# Minibinder design against a Knr4/Smi1-like protein

The target was a Knr4/Smi1-like domain-containing protein from Actinomycetes.

Target sequence: MLETSLTRRLDEVAPEVDAYRRRWGYGEGSRVTAEQLDQLEARLGLPLPEEYRAFLIRFGTGGFDLLTPERVLHKSQCDYGGWNHVTLPFALADGHGLSCCRDDQLLNGTVVITEGGCAFYTVLAVTSVSAGTVWCNDYAPPGSDDEFCWAPPGLPQSDPVPPLGFLSWIEQILTRRATGRPRLWFLPRWLR

Starting binder: SKREEIEQVQKEFGMTLEELADLYRRAINGDNAAKRKVRQLADEFGLTPSEMLRVLYKLSKQA

Predicted structure:
């Protein structure tokens, strides 16, 4: 039986995920089962991206600021006034931010999957043509006066970048660690 | 030595230890420009926001 393309990608990143976890002292985090994700999907009212499901089942939540399924549900339903707009169309389908004014559309079609402290979030878009892509909150995007917006993860937003799928986002994080090795070398263990 | 390591960290971040400690304090107090700078540094060095905040916290104890 041939492996699926997704299984092959997970196998390819596994050594790098393991090395990353050891370097920062992460364990496997919480184990995640397909049943837990099925229950989360039922509560959210839609399927989650297969790459996200497969990654969590394969590796658990250790590292990458990833939330457990229970925390994902809580964040998606509660953090912005108790609204759940998960099934509504994602407002940033073309990869550009909305106006920097807050409105009810901004959370539409998103599921919060990471929390980094100090209100640093990453979301999955789960509806529209952008379904399966990853976005981060931006506190002061170019051309705005301190408005909250979604932006693609990665380098400064002055250049257009295509939205990333979940595994591509993980690979970008792992690749930046590899390509930034001389810079990460300066970071002694006591700081990690 | 730890002193040499801190000097190298300052060079790589392009910020003094005092500036890095101040960045951390402003970020945890909700300053949006500070949070944006934290994300910029994290992205540049391949750290998650949580990892970047941990590094800055530990540096702030040295300032």
């Amino acid at each position: 039986m041939l492996e699926t393309s997704l299984t092959r990608r997970l196998d390819e990143v596994a050594p790098e995920v393991d090395a990353y976890r050891r370097r920062w002292g992460y364990g496997e985090g919480s184990r995640v089962t397909a049943e837990q994700l099925d229950q989360l999907e039922a509560r959210l009212g839609l399927p989650l991206p297969e790459e996200y499901r497969a990654f969590l089942i394969r590796f658990g939540t250790g590292g990458f600021d990833l939330l457990t399924p229970e925390r994902v549900l809580h964040k998606s339903q509660c953090d912005y006034g108790g609204w759940n707009h998960v099934t509504l169309p994602f407002a940033l389908a073309d990869g550009h931010g909305l106006s920097c004014c807050r409105d009810d559309q901004l959370l539409n079609g998103t599921v919060v999957i990471t929390e980094g402290g100090c209100a640093f979030y990453t979301v999955l878009a789960v509806t529209s043509v952008s379904a399966g892509t990853v976005w981060c909150n931006d506190y002061a995007p170019p051309g705005s006066d301190d408005e909250f917006c979604w932006a693609p993860p990665g380098l400064p937003q002055s250049d257009p970048v295509p939205p990333l799928g979940f595994l591509s986002w993980i690979e970008q994080i792992l690749t930046r660690r590899a390509t930034g090795r001389p810079r990460l070398w300066f970071l002694p263990r006591w700081l990690r | 030595s730890k002193r040499e390591e801190i000097e190298q960290v300052q060079k790589e971040f392009g910020m003094t230890l005092e500036e890095l400690a101040d960045l951390y304090r402003r970020a945890i107090n909700g300053d949006n420009a500070a949070k944006r700078k934290v994300r910029q540094l994290a992205d540049e060095f391949g750290l998650t926001p949580s990892e970047m905040l941990r590094v800055l916290y530990k540096l702030s104890k040295q300032a």

Every structure and binding outcome here was computed, and none was measured.

## The binder's helix 4 and the loop before it

The first variant put methionine in place of Phe45 and Gly46, and valine in place of Leu47, where helix 3 ran into a loop. Phe45 had touched the target's Arg183 and Phe186, Gly46 had made a backbone hydrogen bond to target Arg177, and Leu47 had met target Trp24 and Leu184. The predicted effect on target engagement was a reduction from the starting design. Met46 reached the target's Gln172 and Arg181, but the backbone bond vanished and Met45 lost target Arg183. The loop may have depended on glycine's flexibility.

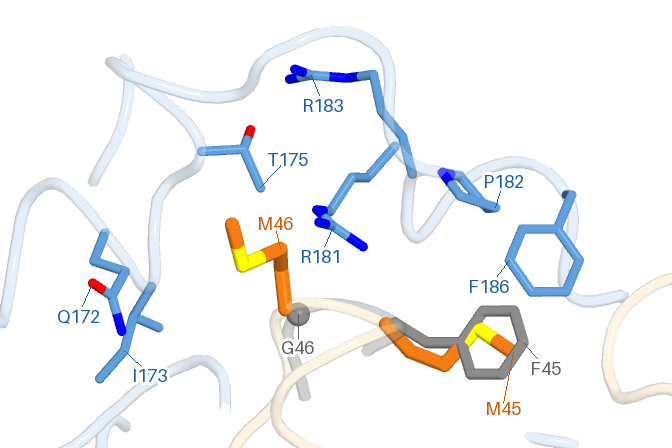
Methionine in place of binder Gly46 and Phe45 near target Gln172, Arg181, Arg183 and Phe186, with old side chains gray, new ones orange and target residues blue. In every panel, a dashed line is a polar contact in that particular model; some don't hold up in repeat predictions, and the text doesn't count them.

Next came glutamate in place of Ala27, and tyrosine in place of Asn32 and Arg54. Ala27 had grazed target Cys118, Asn32 had touched target Tyr139, and Arg54 had lain against target Trp24 while bonding to the backbone of target Arg192. Predicted binding strength seemed far lower than at the start. No reliable arrangement of the complex emerged, leaving the cause open.

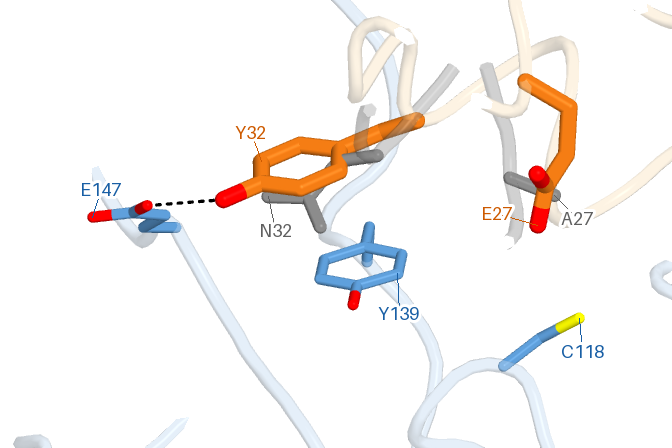
Tyrosine in place of binder Asn32 and glutamate in place of Ala27, with target Cys118, Tyr139 and Glu147.

Another variant had leucine in place of Lys2, isoleucine in place of Leu53 and asparagine in place of Arg54. Lys2 had rested on target Trp190, and Leu53 on target Gly117, Cys118 and Phe120. The takeaway was that modelled binding deteriorated, so the starting design stayed. Leu2 retained its contact, but Ile53 kept only target Cys118, and Asn54 lost arginine's hydrogen bond. Both helix 4 replacements probably lacked reach.

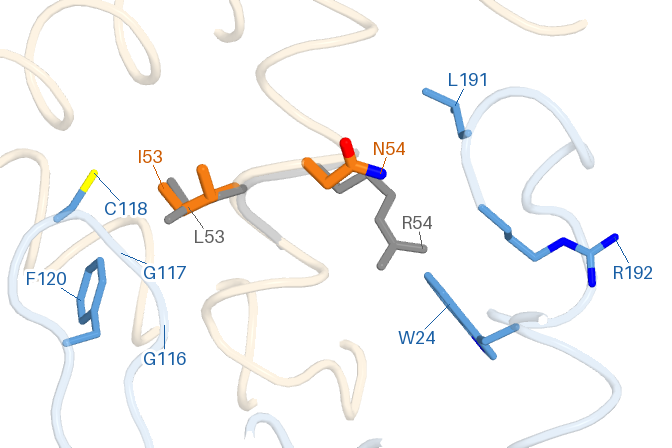
Isoleucine in place of binder Leu53 and asparagine in place of Arg54, with target Trp24, Cys118, Phe120 and Arg192.

## Contacts with the target's aromatic residues

Lysine in place of Asn32 came with isoleucine in place of Ala42 and Glu51. Asn32 had met only target Tyr139, and Ala42 had no lasting partner. Glu51 had lain against the target's Tyr20, Trp24 and Tyr26, hydrogen-bonding to the tyrosines and forming a salt bridge with target Arg177. Predicted engagement improved, making this the best design so far, with all three replacements carried forward.

Lys32 reached target Glu147 and bonded to the backbone of target Ser144 and Asp146, whose carbonyls would suit its charged tip. Ile42 settled against target Phe120. Ile51 gave up the polar bonds but kept the aromatic neighbours, plausibly avoiding the cost of burying a charge. No replacement could be credited alone.

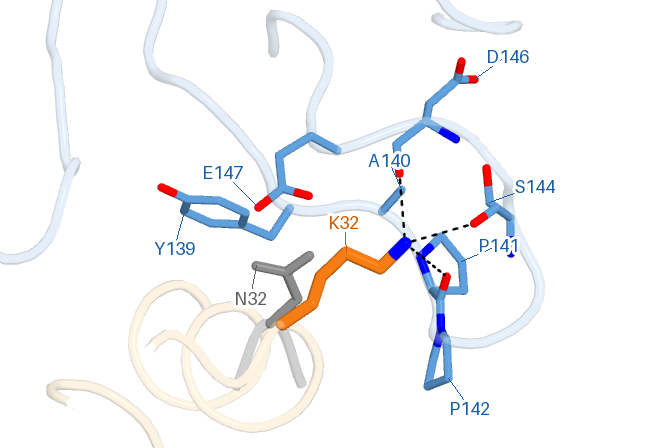
Lysine in place of binder Asn32, with target Tyr139, Ser144, Asp146 and Glu147.

Building on that design, the next variant had glycine in place of Ile6, asparagine in place of Ser50 and phenylalanine in place of Val55. Ile6 had touched target Trp190, Ser50 had hydrogen-bonded to target Tyr26 and Asp65, and Val55 had skimmed target Trp24, Leu187 and Leu191. Computed binding strength seemed lower than for the best design so far. Phe55 packed more fully, but Gly6 hardly reached the tryptophan and Asn50 lost serine's side-chain bonds. Those losses, and glycine's tendency to loosen helices, may have outweighed the gain.

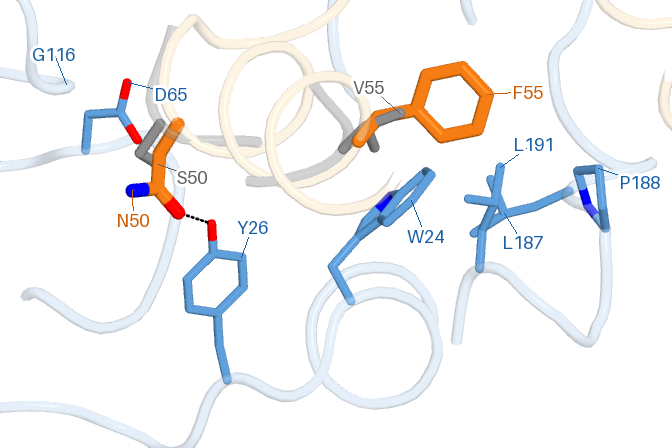
Asparagine in place of binder Ser50 and phenylalanine in place of Val55, with target Tyr26, Asp65, Leu187 and Leu191.

## Around the target's C-terminal stretch and Tyr139

Proline in place of Lys2 was combined with lysine in place of Glu44 and phenylalanine in place of Arg54. Lys2 had touched target Trp190, Glu44 had brushed target Arg183 and nearby residues, and Arg54 had bonded to the backbone of target Trp24 and Arg192. Here predicted binding deteriorated sharply, and the binder's placement became uncertain. Phenylalanine could not donate arginine's hydrogen bonds, and Lys44 might have repelled the target's arginine, though neither explanation could be checked.

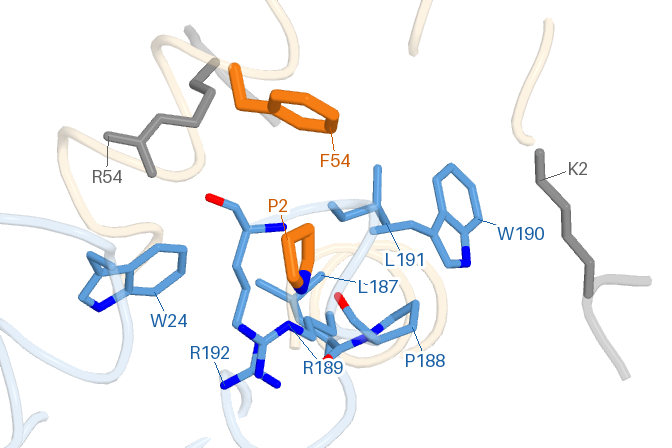
Phenylalanine in place of binder Arg54 and proline in place of Lys2, overlaid on the earlier pose beside target Trp24, Trp190 and Arg192.

The following variant used glycine in place of Ala27, methionine in place of Arg36 and leucine in place of Lys58. Ala27 had grazed target Cys118, Arg36 had bonded to target Tyr139's backbone and touched target Pro141, and Lys58 had lain on target Leu191. Modelled engagement fell far below the best design so far. Without a dependable complex, the loss of Arg36's hydrogen-bond donor was only one possible cause.

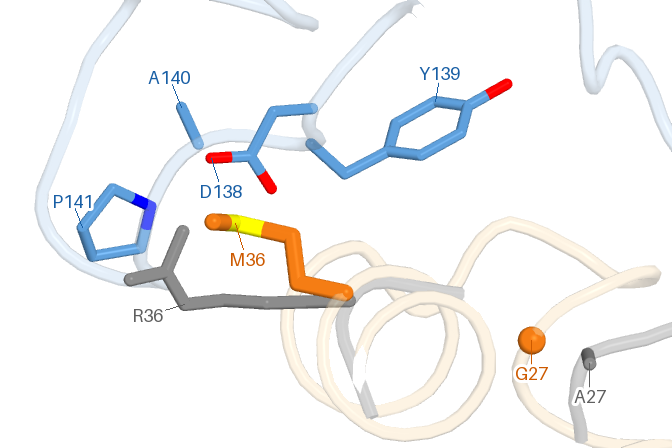
Methionine in place of binder Arg36 and glycine in place of Ala27, overlaid on the earlier pose with target Tyr139 and Pro141.

Glutamine in place of Arg36 was then tried with methionine in place of Ile6, which had met target Trp190, and alanine in place of Phe13, which had brushed target Arg183. Expected binding strength seemed lower. Met6 preserved its contact and Ala13 had no regular partner. Gln36 still touched target Tyr139 but lost the backbone bond and target Pro141, suggesting that arginine's length mattered.

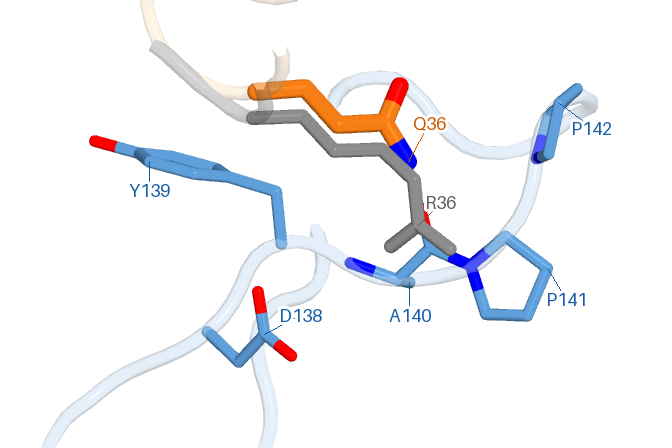
Glutamine in place of binder Arg36, with target Tyr139, Ala140 and Pro141.

Asparagine in place of Arg36 accompanied tryptophan in place of Phe45, a neighbour of target Arg183, and tyrosine in place of Val55, which had lightly touched target Trp24, Leu187 and Leu191. The takeaway was a steep deterioration in computed binding. The complex could not be modelled with confidence, so the shorter residue at 36 could not be separated from possible crowding by the larger rings.

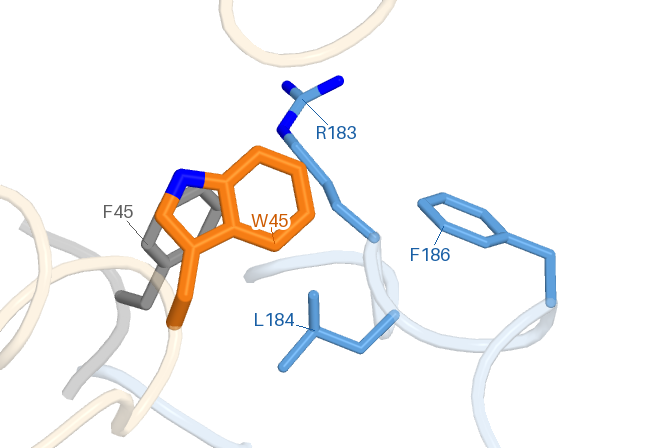
Tryptophan in place of binder Phe45, with target Arg183, Leu184 and Phe186.

## The target's Cys118 and neighbouring loops

The next variant had threonine in place of Ala27, asparagine in place of Asp43 and aspartate in place of Tyr57. Ala27 had only grazed target Cys118, Asp43 had touched target Gly154, and Tyr57 had no consistent partner. Predicted engagement improved, and the variant became the best design so far, with all three replacements retained.

Thr27 now packed against the target's cysteine, and Asn43 added target Leu155, plausibly because a neutral amide sat more easily beside a leucine. The binder's Arg39 also gained hydrogen bonds to target Tyr121 and Asn137. Asp57 made no steady contact, so its contribution was unclear.

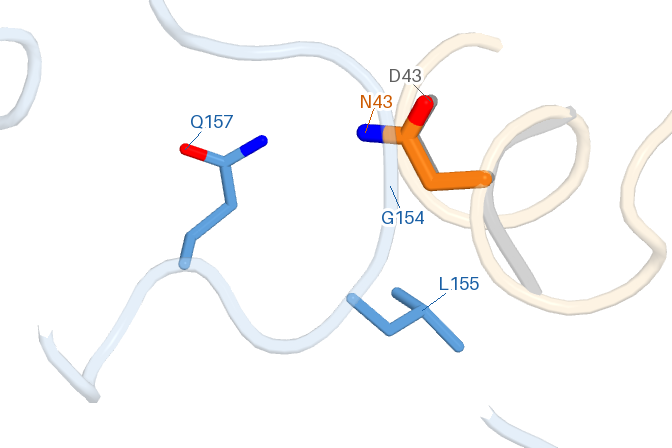
Asparagine in place of binder Asp43, with target Gly154, Leu155 and Gln157.

On that background came phenylalanine in place of Lys32, tryptophan in place of Arg36 and leucine in place of Lys58. Lys32 had bonded to the backbone of target Ser144 and Asp146, Arg36 to that of target Tyr139, and Lys58 had touched target Leu191. Modelled binding strength seemed lower than for the best design so far. Leu58 kept its partner and Trp36 added target Pro142, but neither ring preserved the backbone bonds. This loop appeared to prefer donors to extra hydrophobic surface, although helix 1 also lost contact with target Phe186.

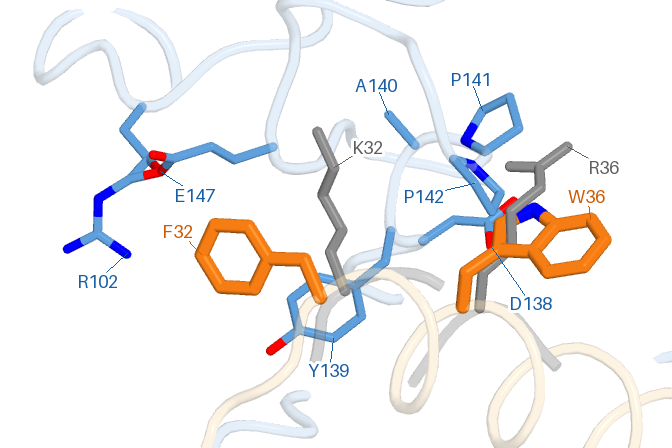
Phenylalanine in place of binder Lys32 and tryptophan in place of Arg36, with target Tyr139, Pro141, Pro142 and Glu147.

Leucine in place of Ala33 was joined by glutamine in place of Leu53 and asparagine in place of Arg54. Ala33 had skimmed target Pro142, Leu53 had covered target Gly117, Cys118 and Phe120, and Arg54 had bonded to target Trp24 and Arg192. Here predicted binding deteriorated. Leu33 packed on the proline and Gln53 bonded to the backbone of target Gly116 and Gly117, but Asn54 again fell short of arginine's partners. That loss, or burying a polar group at 53, may have cancelled the gains.

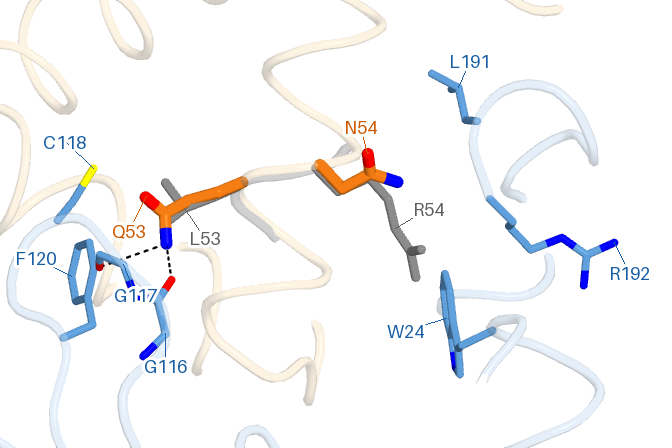
Glutamine in place of binder Leu53 and asparagine in place of Arg54, with target Gly116, Gly117, Phe120 and Arg192.

Another variant carried glutamate in place of Lys11, phenylalanine in place of Ile51 and histidine in place of Arg54. Lys11 had no regular partner, Ile51 had nestled among target Tyr20, Trp24 and Tyr26, and Arg54 had linked target Trp24 and Arg192. Computed engagement was reduced. Glu11 stayed free, Phe51 traded both tyrosines for target Arg177, Leu187 and Arg192, and His54 bonded to target Leu191 and Arg192 but not Trp24. The phenyl ring probably fitted the aromatic cluster less well than isoleucine.

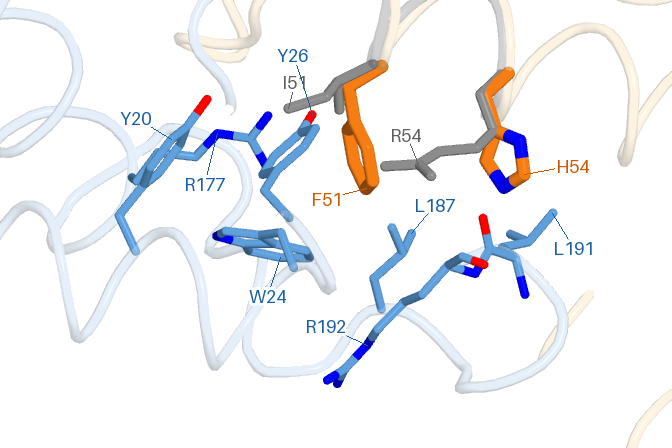
Phenylalanine in place of binder Ile51 and histidine in place of Arg54, with target Tyr20, Trp24, Tyr26 and Arg192.

## The binder's helix 3 against the target's strands

Leucine in place of Val38 came with tyrosine in place of Arg39 and glutamate in place of Ser50. Val38 and Arg39 had both touched target Phe120, with Arg39 also bonding to target Tyr121 and Asn137, while Ser50 had bonded to target Tyr26 and Asp65. Predicted binding strength seemed lower. Leu38 and Tyr39 kept the packing, but arginine's hydrogen bonds disappeared, and Glu50 brought a negative charge close to target Asp65. Either could have hurt.

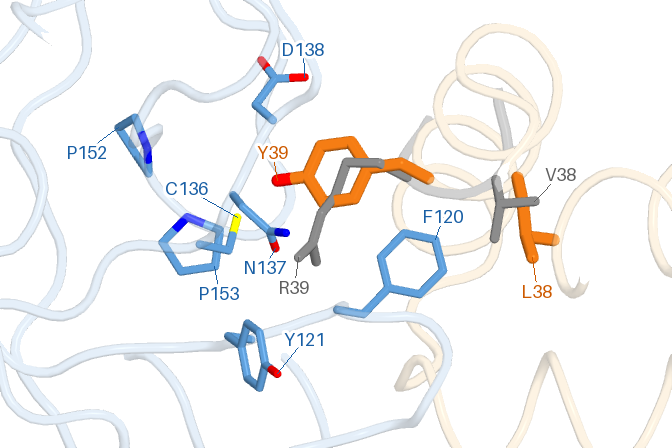
Tyrosine in place of binder Arg39 and leucine in place of Val38, with target Phe120, Tyr121, Cys136 and Asn137.

A further variant had proline in place of Lys2, arginine in place of Lys32 and phenylalanine in place of Arg39. These had engaged, respectively, the target's Trp190, its loop around Ser144, and its strands at Tyr121 and Asn137. The takeaway was weaker modelled binding. Pro2 lost its contact, Phe39 made no hydrogen bonds, and Arg32 bonded to target Ala140 instead of Ser144 and Asp146. Positive charge alone apparently did not reproduce lysine's fit.

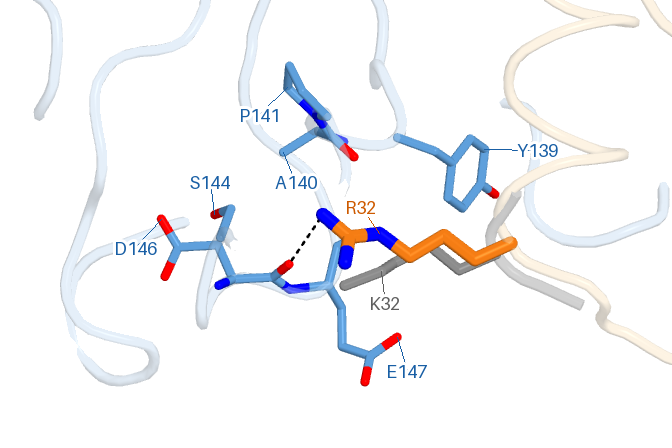
Arginine in place of binder Lys32, with target Tyr139, Ala140, Ser144 and Asp146.

Alanine in place of Glu12 was tested with glutamine in place of Phe13 and arginine in place of Lys35. Glu12 had formed a salt bridge with target Arg183, Phe13 had brushed target Leu184, and Lys35 had bonded to target Cys118's backbone beside Phe120 and Tyr139. Expected engagement fell below the best design so far. Gln13 changed little and Arg35 added bonds to target Ala119 and Asn137. However, the salt bridge went, as did the backbone bonds made by binder Lys32 and Arg36, perhaps because the bulkier arginine disturbed its neighbours.

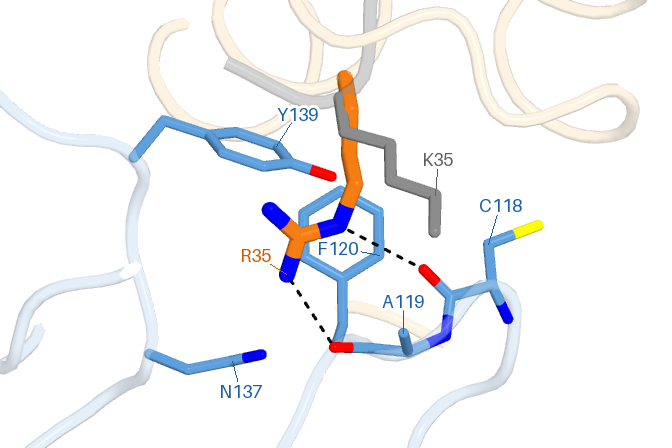
Arginine in place of binder Lys35, with target Cys118, Ala119, Phe120, Asn137 and Tyr139.

## What the target wants from a binder

The best design overall carried Thr27, Lys32, Ile42, Asn43, Ile51 and Asp57. Its interface was confidently modelled, and its predicted binding was far better than the starting design's.

Final binder: SKREEIEQVQKEFGMTLEELADLYRRTINGDKAAKRKVRQLINEFGLTPSIMLRVLDKLSKQA

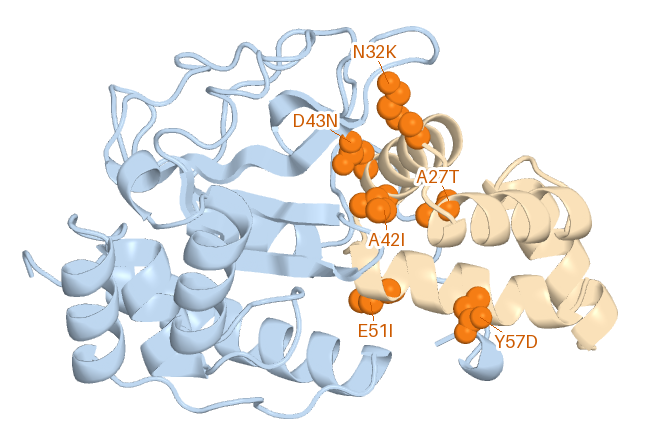
The final complex, with the target pale blue, the binder pale orange and side chains differing from the start as orange spheres.

Because replacements always came in groups, preferences at single positions remained inferences. The predictions favored long, positively charged donors along helix 3, with binder Lys32, Lys35, Arg36 and Arg39 reaching the target's backbone. In helix 4, they favored Arg54 linking target Trp24 and Arg192, and a small hydroxyl at 50 beside target Tyr26 and Asp65.

They also favored aliphatic side chains on the target's rings: binder Val38, Ile42 and Leu53 on Phe120, Ile51 among Tyr20, Trp24 and Tyr26, and Ile6 on Trp190. At the edges, the preferred design had Thr27 on target Cys118, neutral Asn43 beside target Leu155, and Glu12 and Glu44 paired with target Arg183. The predictions disfavored variants that shortened the long donors, exchanged them for aromatic rings, or put an acid beside target Asp65, even when new contacts formed elsewhere.